The standout residue on this patch of GrpE is a glutamate in a loop, which the starting binder grips with two arginines at once. The target is GrpE from Chloroflexota, a protein family best known as the nucleotide exchange factor for the chaperone DnaK. Every structure and binding change described here is a computer model's prediction, not a laboratory observation.

Target sequence: MEREHRERKPKAETEEVVDADSESPKRLLEEQTAKAEGYLNSWKRSQADFENYKKRAEQERQETSAYANATLVSSLLPVLDDLERALDTLDASVAGLTWIEGIKLVYRKLAATLESQGLRVIQSTGVTFDPKFHEAMMQVPGPEGKVVGELQKGYTLRDRVLRPAMVKVGNGEPAE

Starting binder, 64 residues: MLEKLRREYRKMPPEAQAIMRELYREVAERYKGSPDFEEPRPRRIKGIMLKAKFKLRERARAAQ

Predicted complex (target, then binder):
Amino acid sequence: MEREHRERKPKAETEEVVDADSESPKRLLEEQTAKAEGYLNSWKRSQADFENYKKRAEQERQETSAYANATLVSSLLPVLDDLERALDTLDASVAGLTWIEGIKLVYRKLAATLESQGLRVIQSTGVTFDPKFHEAMMQVPGPEGKVVGELQKGYTLRDRVLRPAMVKVGNGEPAE
Amino acid sequence: MLEKLRREYRKMPPEAQAIMRELYREVAERYKGSPDFEEPRPRRIKGIMLKAKFKLRERARAAQ
């Protein structure tokens, strides 16, 4: 097309039209520079989006791993409740028997195993009522906004609540 | 149940509503991904309302 270098100049009408010629060396350089800057900015946005995705994906992966056993542990909480109740209601006449001490040891081992997985008992009696961790079943006479009694233990698994503690909350009236 | 609680929320002063929104967000974060999160229980909402009322009474006493 070397001879056609002349046939491509149908710029008959605009002429002086140096600026009309987008192939002028100066205009072409400016266009390529602006396009390159556009590509760079798009690439930077894509990198930022990917880094944000990576952070979110890693956080979600850690959370999934940390809470993989949450349903199983939650289903065991009533078993813990029943074991604690059974041991707490033992008659004093049998509480010192050797096989009872063996059962207490089994209970403590079970509790320790669950704690090694991140299970923790929610602090209740004497603390300030906190709807993140406590469920107020009733208000009773006592210091306003304080947990006066615990009706059922609550538990967290690491940083999340599996079951709130069920509590009585003080209403600010003097205790009888 | 939830309908009664929604009516009670609408009757609360704007400051109490703001406290409730903040408390609800904090509670939701603690339950995120737990078995008990997907449907907020009415007692959990009642607990948030109760805490908001205590916070307002605390602020009123401190302002005296």
């Amino acid at each position: 097309m070397e001879r056609e270098h002349r046939e491509r100049k149908p710029k008959a009408e605009t002429e002086e039209v140096v600026d009309a010629d987008s192939e002028s060396p100066k205009r072409l350089l400016e266009e390529q520079t602006a396009k390159a800057e556009g590509y760079l900015n798009s690439w930077k946005r894509s990198q930022a989006d990917f880094e944000n995705y990576k952070k979110r994906a890693e956080q979600e992966r850690q959370e999934t791993s940390a809470y993989a056993n949450a349903t199983l542990v939650s289903s065991l909480l009533p078993v813990l409740d029943d074991l604690e109740r059974a041991l707490d209601t033992l008659d004093a006449s049998v509480a010192g028997l050797t096989w009872i001490e063996g059962i207490k040891l089994v209970y403590r081992k079970l509790a320790a195993t669950l704690e090694s997985q991140g299970l923790r008992v929610i602090q209740s009696t004497g603390v300030t009522f906190d709807p993140k961790f406590h469920e107020a079943m009733m208000q009773v006479p006592g210091p306003e906004g304080k947990v006066v009694g615990e009706l059922q233990k609550g538990y967290t698994l690491r940083d999340r609540v599996l079951r709130p503690a069920m509590v009585k909350v003080g209403n600010g009236e003097p205790a009888e | 149940m939830l309908e009664k609680l929604r009516r009670e929320y609408r009757k609360m002063p704007p400051e109490a509503q703001a406290i409730m929104r903040e408390l609800y967000r904090e509670v939701a974060e603690r339950y995120k991904g737990s078995p008990d999160f997907e449907e907020p229980r009415p007692r959990r909402i009642k607990g948030i309302m109760l805490k908001a009322k205590f916070k307002l009474r605390e602020r009123a006493r401190a302002a005296q």

That glutamate is the target's Glu144, held by Arg57 and Arg61 on the binder's third helix. Further along the same helix, Lys51 hydrogen-bonds to the backbone of the target's Phe129, and Arg43 lies against Glu135. The second helix covers the target's Lys132 with Glu26, Val27 and Arg30, while Tyr31 rests on Val161 and Pro164. Each candidate below changes the best design so far.

### Trial 1: D36E

Asp36 sits in the loop after helix 2, where it makes only faint contact with the target's Leu162 and Pro164. The swap keeps the negative charge and lengthens the side chain.

How does D36E change affinity for the target?

Result: It probably leaves it unchanged, so the best design so far stays as it was. Glu36 has no lasting contact with the target. With so little touching beforehand, there was probably little to lose.

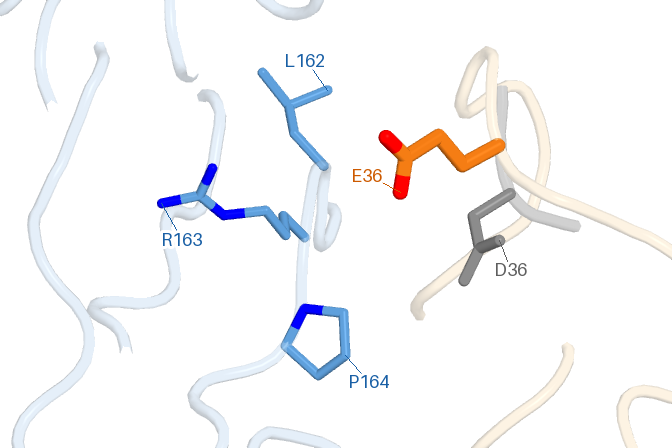
D36E beside the target's Leu162, Arg163 and Pro164, with the old side chain gray, the new one orange and the target's residues blue. Each close-up shows one of several predicted models, with close polar atoms joined by dashes; the text counts only contacts that most of the models share.

### Trial 2: L50I

Leu50, on helix 3, lies against the target's Gln139. Isoleucine is equally greasy and the same size, but branches closer to the backbone.

What's the likely effect of L50I?

Result: Likely a loss in binding, and the swap is dropped. Ile50 still rests on Gln139, so the contacts don't explain the drop. The different side-chain shape may matter.

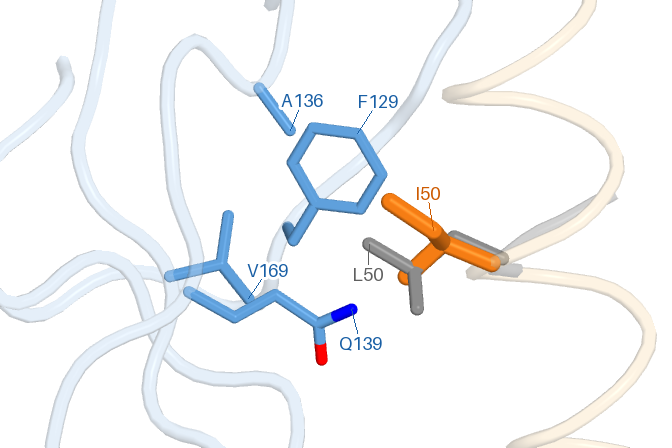
L50I near the target's Phe129, Ala136, Gln139 and Val169.

### Trial 3: G47V + K51Y

Both positions are on helix 3. Gly47 just grazes the target's Phe129 and Pro131. Lys51 lies against the same two residues, and its side chain hydrogen-bonds to the backbone of Phe129.

Is the G47V + K51Y variant an improvement over the best design so far?

Result: No, it's a predicted step backward, and neither swap is kept. Val47 gains contact with Phe129, Pro131 and Glu135, and Tyr51 still covers Phe129 and Pro131, but the hydrogen bond to Phe129 is gone. That loss may contribute, though the pair can't be separated here.

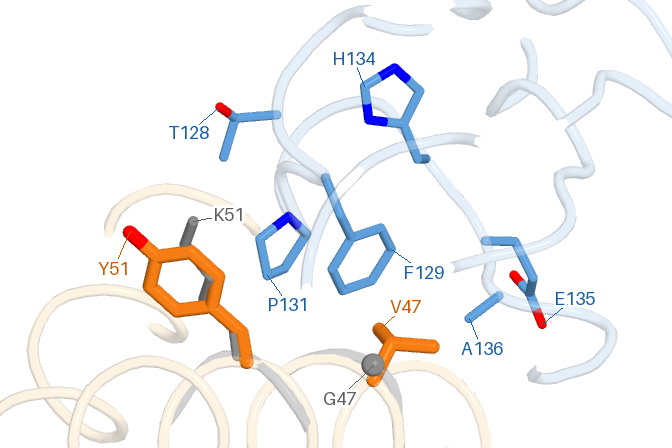
G47V and K51Y around the target's Phe129, Pro131 and Glu135.

### Trial 4: R30Q + D36E + L50R

Arg30, on helix 2, covers the target's Lys132 and Phe133, hydrogen-bonds to the backbone of Asp159, and pairs backbone to backbone with Val161. Asp36 and Leu50 have the contacts already described.

Would you expect R30Q + D36E + L50R to help this binder engage the target?

Result: No, it should hinder engagement, by a large predicted margin. The best design so far is unchanged. The model finds no reliable pose, so there are no new contacts to read. Putting a charge where greasy Leu50 was may hurt, but the three swaps came together and the blame can't be assigned.

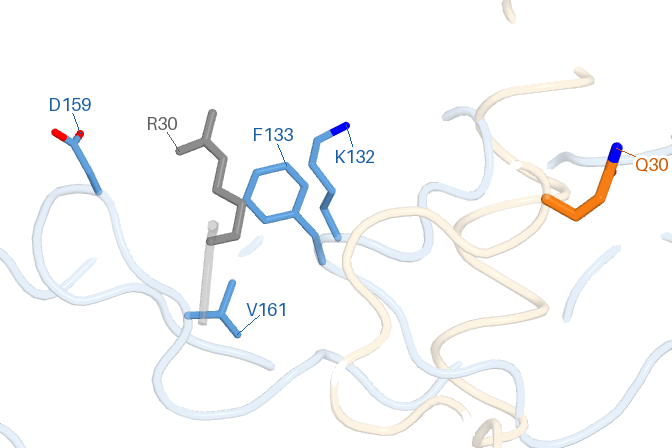
R30Q laid onto the earlier design's pose, near the target's Lys132, Phe133, Asp159 and Val161.

### Trial 5: R43F

Arg43, on helix 3, lies along the target's Glu135 and Met137. Phenylalanine trades its positive charge for an aromatic ring.

Relative to the best design so far, would R43F be expected to raise or lower binding to the target?

Result: Lower it, most likely, so arginine stays. Phe43 touches the same two residues. The probable difference is charge: a neutral ring can't complement the negative Glu135.

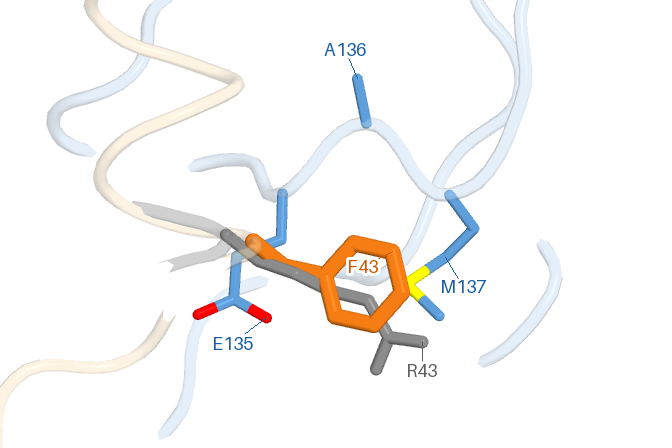
R43F against the target's Glu135, Ala136 and Met137.

### Trial 6: Y31F + R57F

Tyr31, on helix 2, rests on the target's Val161 and Pro164. Arg57, on helix 3, forms a salt bridge with Glu144. The first swap removes only a hydroxyl, the second a whole charge.

Does Y31F + R57F strengthen how the binder holds onto the target?

Result: No, predicted binding gets much weaker, and both swaps are discarded. No trustworthy pose emerges. Losing a positive partner for Glu144 is a plausible cause, but this candidate can't show which swap did the damage.

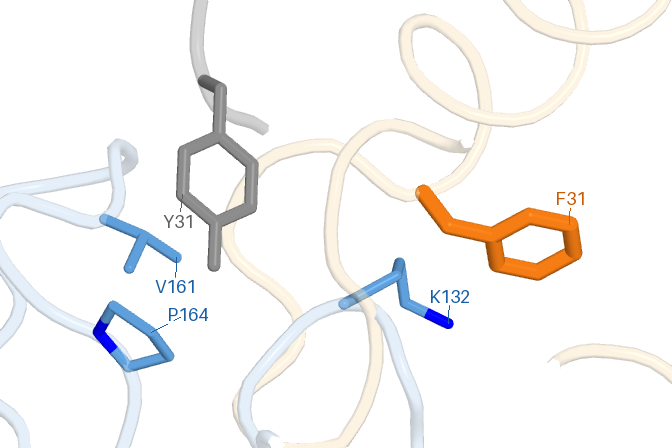
Y31F laid onto the earlier design's pose, near the target's Lys132, Val161 and Pro164.

### Trial 7: Y31K

This candidate changes Tyr31 alone, replacing the ring that lies on the target's Val161 and Pro164 with a flexible, charged chain.

How does Y31K change affinity for the target?

Result: It probably lowers it, and tyrosine stays. Lys31 still reaches Val161 but loses Pro164. A charged chain is likely a poorer match than an aromatic ring for these nonpolar residues, and the target's positive Lys132 is close by.

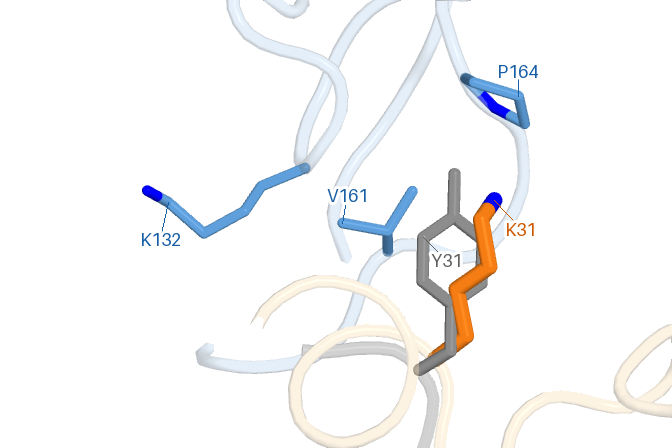
Y31K near the target's Lys132, Val161 and Pro164.

### Trial 8: R30M + G33N

Arg30 still has its contacts with the target's Lys132, Phe133, Asp159 and Val161. Gly33, in the loop after helix 2, only brushes Arg160.

What's the likely effect of R30M + G33N?

Result: Likely a gain in binding. Both swaps carry forward in the new best design so far. Met30 gives up the hydrogen bond to Asp159 but covers Lys132, Phe133 and Val161, and keeps the backbone pairing with Val161. Asn33 now touches Tyr67. One likely benefit is removing a positive charge from beside Lys132, though the two swaps' shares are unknown.

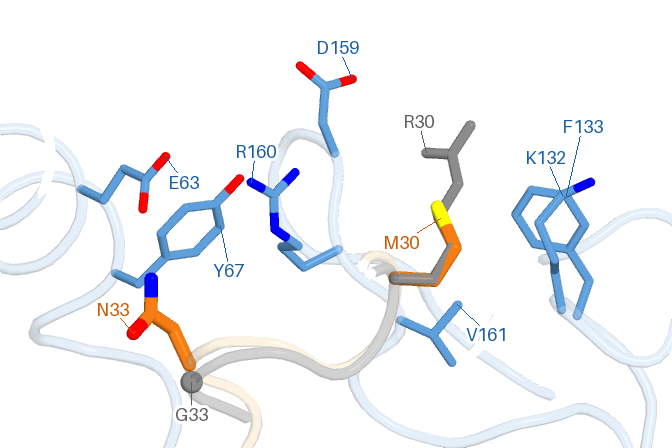
R30M and G33N around the target's Tyr67, Lys132, Phe133, Arg160 and Val161.

### Trial 9: E26Q

Glu26, on helix 2, forms a salt bridge with the target's Lys132. Glutamine is nearly the same size but carries no charge.

Is the E26Q variant an improvement over the best design so far?

Result: No, it's a large predicted step backward, and Glu26 stays for now. The model offers no dependable pose. Losing the charge that complements Lys132 is the likeliest reason in this version of the binder.

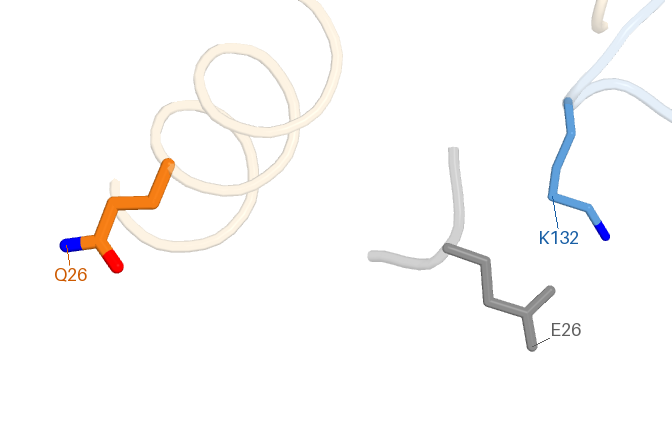
E26Q laid onto the earlier design's pose, beside the target's Lys132.

### Trial 10: K51P

Lys51 still lies on the target's Phe129 and Pro131, with its side chain bonded to the backbone of Phe129. Proline is short, uncharged and rigid.

Would you expect K51P to help this binder engage the target?

Result: No, it should hinder engagement badly, so lysine remains. No clear pose is predicted. Proline can't make lysine's side-chain hydrogen bond, and it tends to disrupt the middle of a helix, so either effect could be at work.

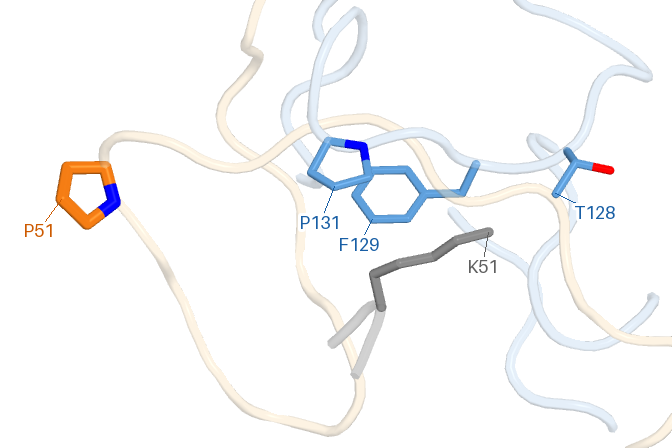
K51P laid onto the earlier design's pose, near the target's Thr128, Phe129 and Pro131.

### Trial 11: E26Q + P40M + F54L

Glu26 bridges to the target's Lys132. Pro40, on helix 3, has no lasting contact. Phe54, on the same helix, covers Glu144, Gly145 and Val169.

Relative to the best design so far, would E26Q + P40M + F54L be expected to raise or lower binding to the target?

Result: Raise it, most likely, and all three swaps carry forward. Gln26 lies against Lys132, Met40 reaches Pro164, and Leu54 keeps Glu144 and Gly145 but not Val169. The binder's Arg44 also gains contacts with Pro131, His134 and Glu135. Since E26Q alone did badly, its two companions probably compensate, but their separate effects are untested.

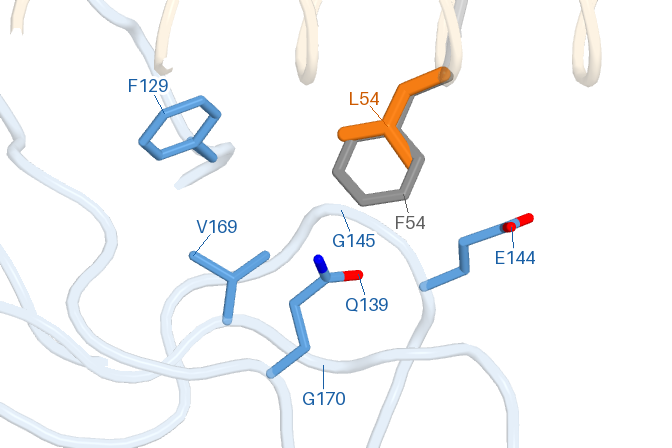
F54L among the target's Phe129, Gln139, Glu144, Gly145 and Val169.

### Trial 12: K51Y

K51Y returns, now without G47V. Lys51 still touches the target's Phe129 and Pro131 and bonds to the backbone of Phe129.

Does K51Y strengthen how the binder holds onto the target?

Result: No, predicted binding gets much weaker, and lysine is retained. Tyr51 keeps only Pro131, the binder shifts on the surface, and Arg43 loses its salt bridge with Glu135. The missing bond to Phe129 probably matters here.

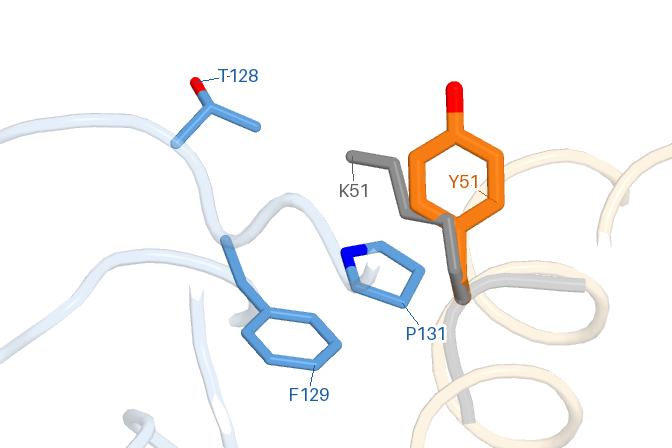
K51Y near the target's Thr128, Phe129 and Pro131.

### Trial 13: Y31T + R61F

Tyr31 now hydrogen-bonds to the backbone of the target's Lys132 and lies on Val161. Arg61, on helix 3, forms a salt bridge with Glu144.

How does Y31T + R61F change affinity for the target?

Result: It probably lowers it by a large amount, and neither swap is kept. Thr31 just grazes Val161, and Phe61 has no lasting contact. A small side chain in place of a ring and a lost charge opposite Glu144 could both contribute, in unknown proportions.

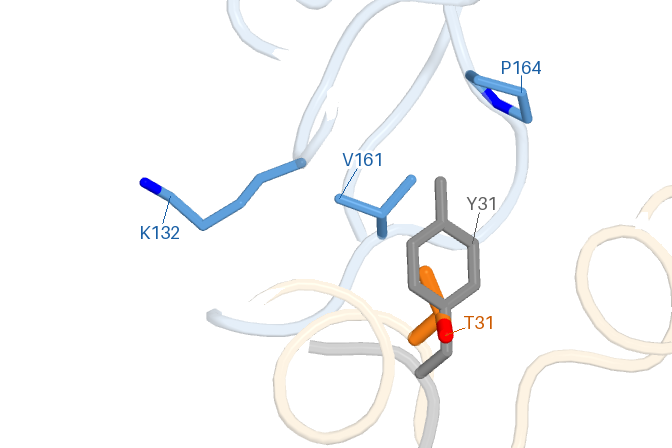
Y31T near the target's Lys132, Val161 and Pro164.

### Trial 14: E29D + M30F

Glu29, on helix 2, grazes the target's Arg160. Its neighbor Met30 covers Lys132, Phe133 and Val161 and pairs with Val161 through the backbone.

What's the likely effect of E29D + M30F?

Result: Likely a loss in binding, and a large one, so both swaps are dropped. The model settles on no convincing pose. A stiff ring may fit less well than flexible methionine, but E29D came along too, so this remains a guess.

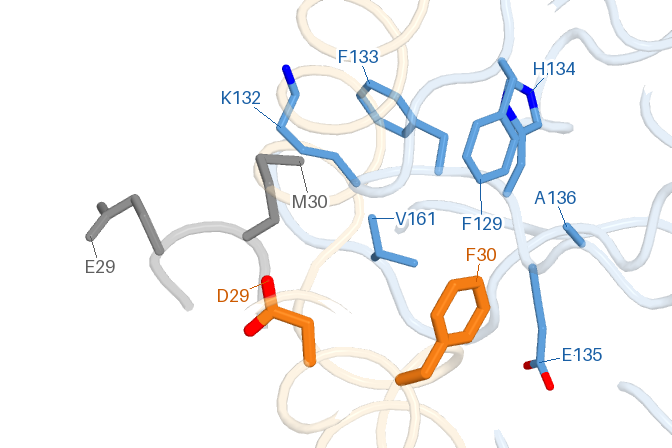
M30F and E29D laid onto the earlier design's pose, near the target's Lys132, Phe133 and Val161.

### Trial 15: E29A

This candidate changes Glu29 alone, cutting its slight contact with the target's Arg160 down to a small, uncharged side chain.

Is the E29A variant an improvement over the best design so far?

Result: Yes, a predicted improvement, and E29A carries forward. Ala29 still just grazes Arg160. Nearby, Asn33 touches Tyr67 and hydrogen-bonds to Arg160, and Tyr31 covers Lys132, while Met40 and Arg44 lose some contacts. Nothing at position 29 itself explains the gain.

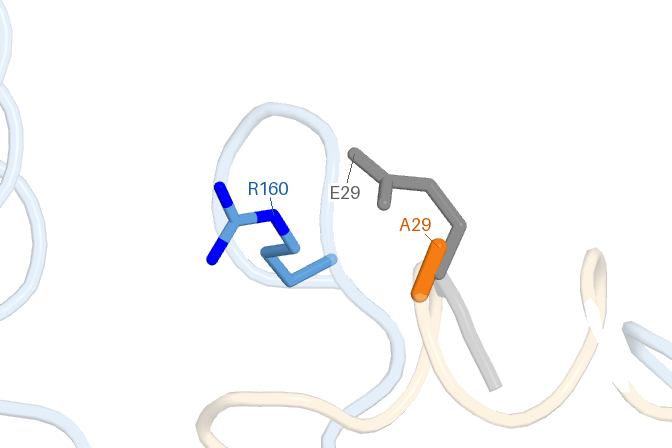
E29A beside the target's Arg160.

### Trial 16: V27Q + R43M

Val27, on helix 2, lies on the target's Lys132. Arg43 touches Glu135 and forms a salt bridge with it.

Would you expect V27Q + R43M to help this binder engage the target?

Result: No, it should hinder engagement severely, so both original residues stay. Gln27 bonds to the backbone of Pro131, and Met43 touches Glu135 and Met137 without the salt bridge. Losing that charge pairing is a likely factor, but V27Q may share the blame.

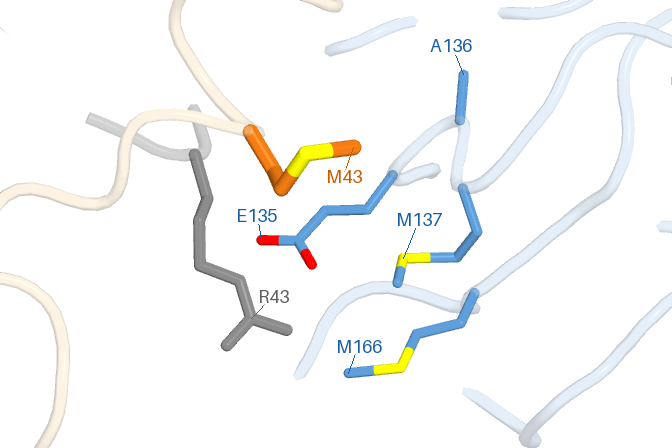
R43M near the target's Glu135, Ala136, Met137 and Met166.

### Trial 17: M30Y

Met30 covers the target's Lys132, Phe133 and Val161, and pairs with Val161 through the backbone. Tyrosine brings a larger, aromatic side chain with a hydroxyl.

Relative to the best design so far, would M30Y be expected to raise or lower binding to the target?

Result: Lower it, most likely, and methionine stays. Tyr30 actually adds contact with Asp159 and a hydrogen bond to its backbone. Elsewhere, Gln26 loses Lys132, Tyr31 loses Pro164, and Lys32 loses its salt bridge with Glu63. The larger ring may disturb its neighbors.

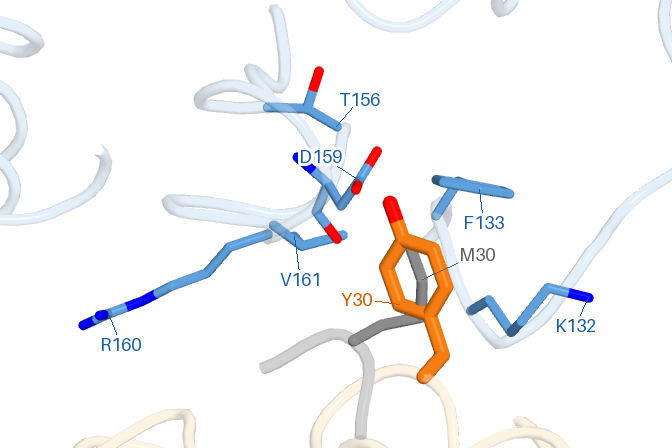
M30Y near the target's Lys132, Phe133, Asp159, Arg160 and Val161.

### The overall best

The best design overall is the E29A candidate, which combines E26Q, E29A, R30M, G33N, P40M and F54L. Its predicted binding is far better than the starting design's.

Final binder: MLEKLRREYRKMPPEAQAIMRELYRQVAAMYKNSPDFEEMRPRRIKGIMLKAKLKLRERARAAQ

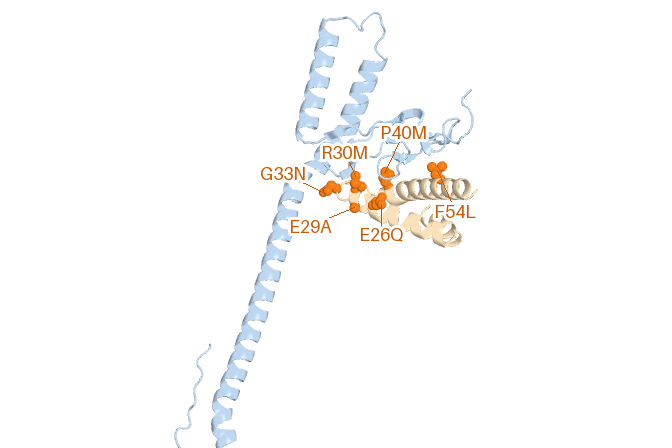
The whole final complex, target pale blue and binder pale orange, with the side chains that differ from the start as orange spheres.

### What this target wants from a binder

The predictions favor positive charge opposite the target's two acidic spots. Arginine at 43 suits Glu135: phenylalanine there loses alone, and methionine loses alongside V27Q. Arginines at 57 and 61 pair with Glu144, though each was replaced only together with a change at Tyr31.

Position 51 calls for lysine, which reaches the backbone of Phe129. Tyrosine and proline both fare much worse alone. Position 50 favors leucine over even isoleucine.

Around Lys132 and Val161, position 30 favors flexible, nonpolar methionine, although it arrived with G33N. Tyrosine there loses despite an extra hydrogen bond, a reminder that more contacts don't guarantee better predicted binding. Position 31 wants tyrosine: lysine loses alone, while phenylalanine and threonine were tried only in losing pairs.

Some lessons depend on context. Glutamine at 26 fails alone but belongs to a winning trio with Met40 and Leu54. Alanine at 29 helps for reasons the contacts don't reveal, and position 36 tolerates glutamate. Above all, the predictions advise against removing the charges that face Glu135 and Glu144, or the lysine that holds Phe129.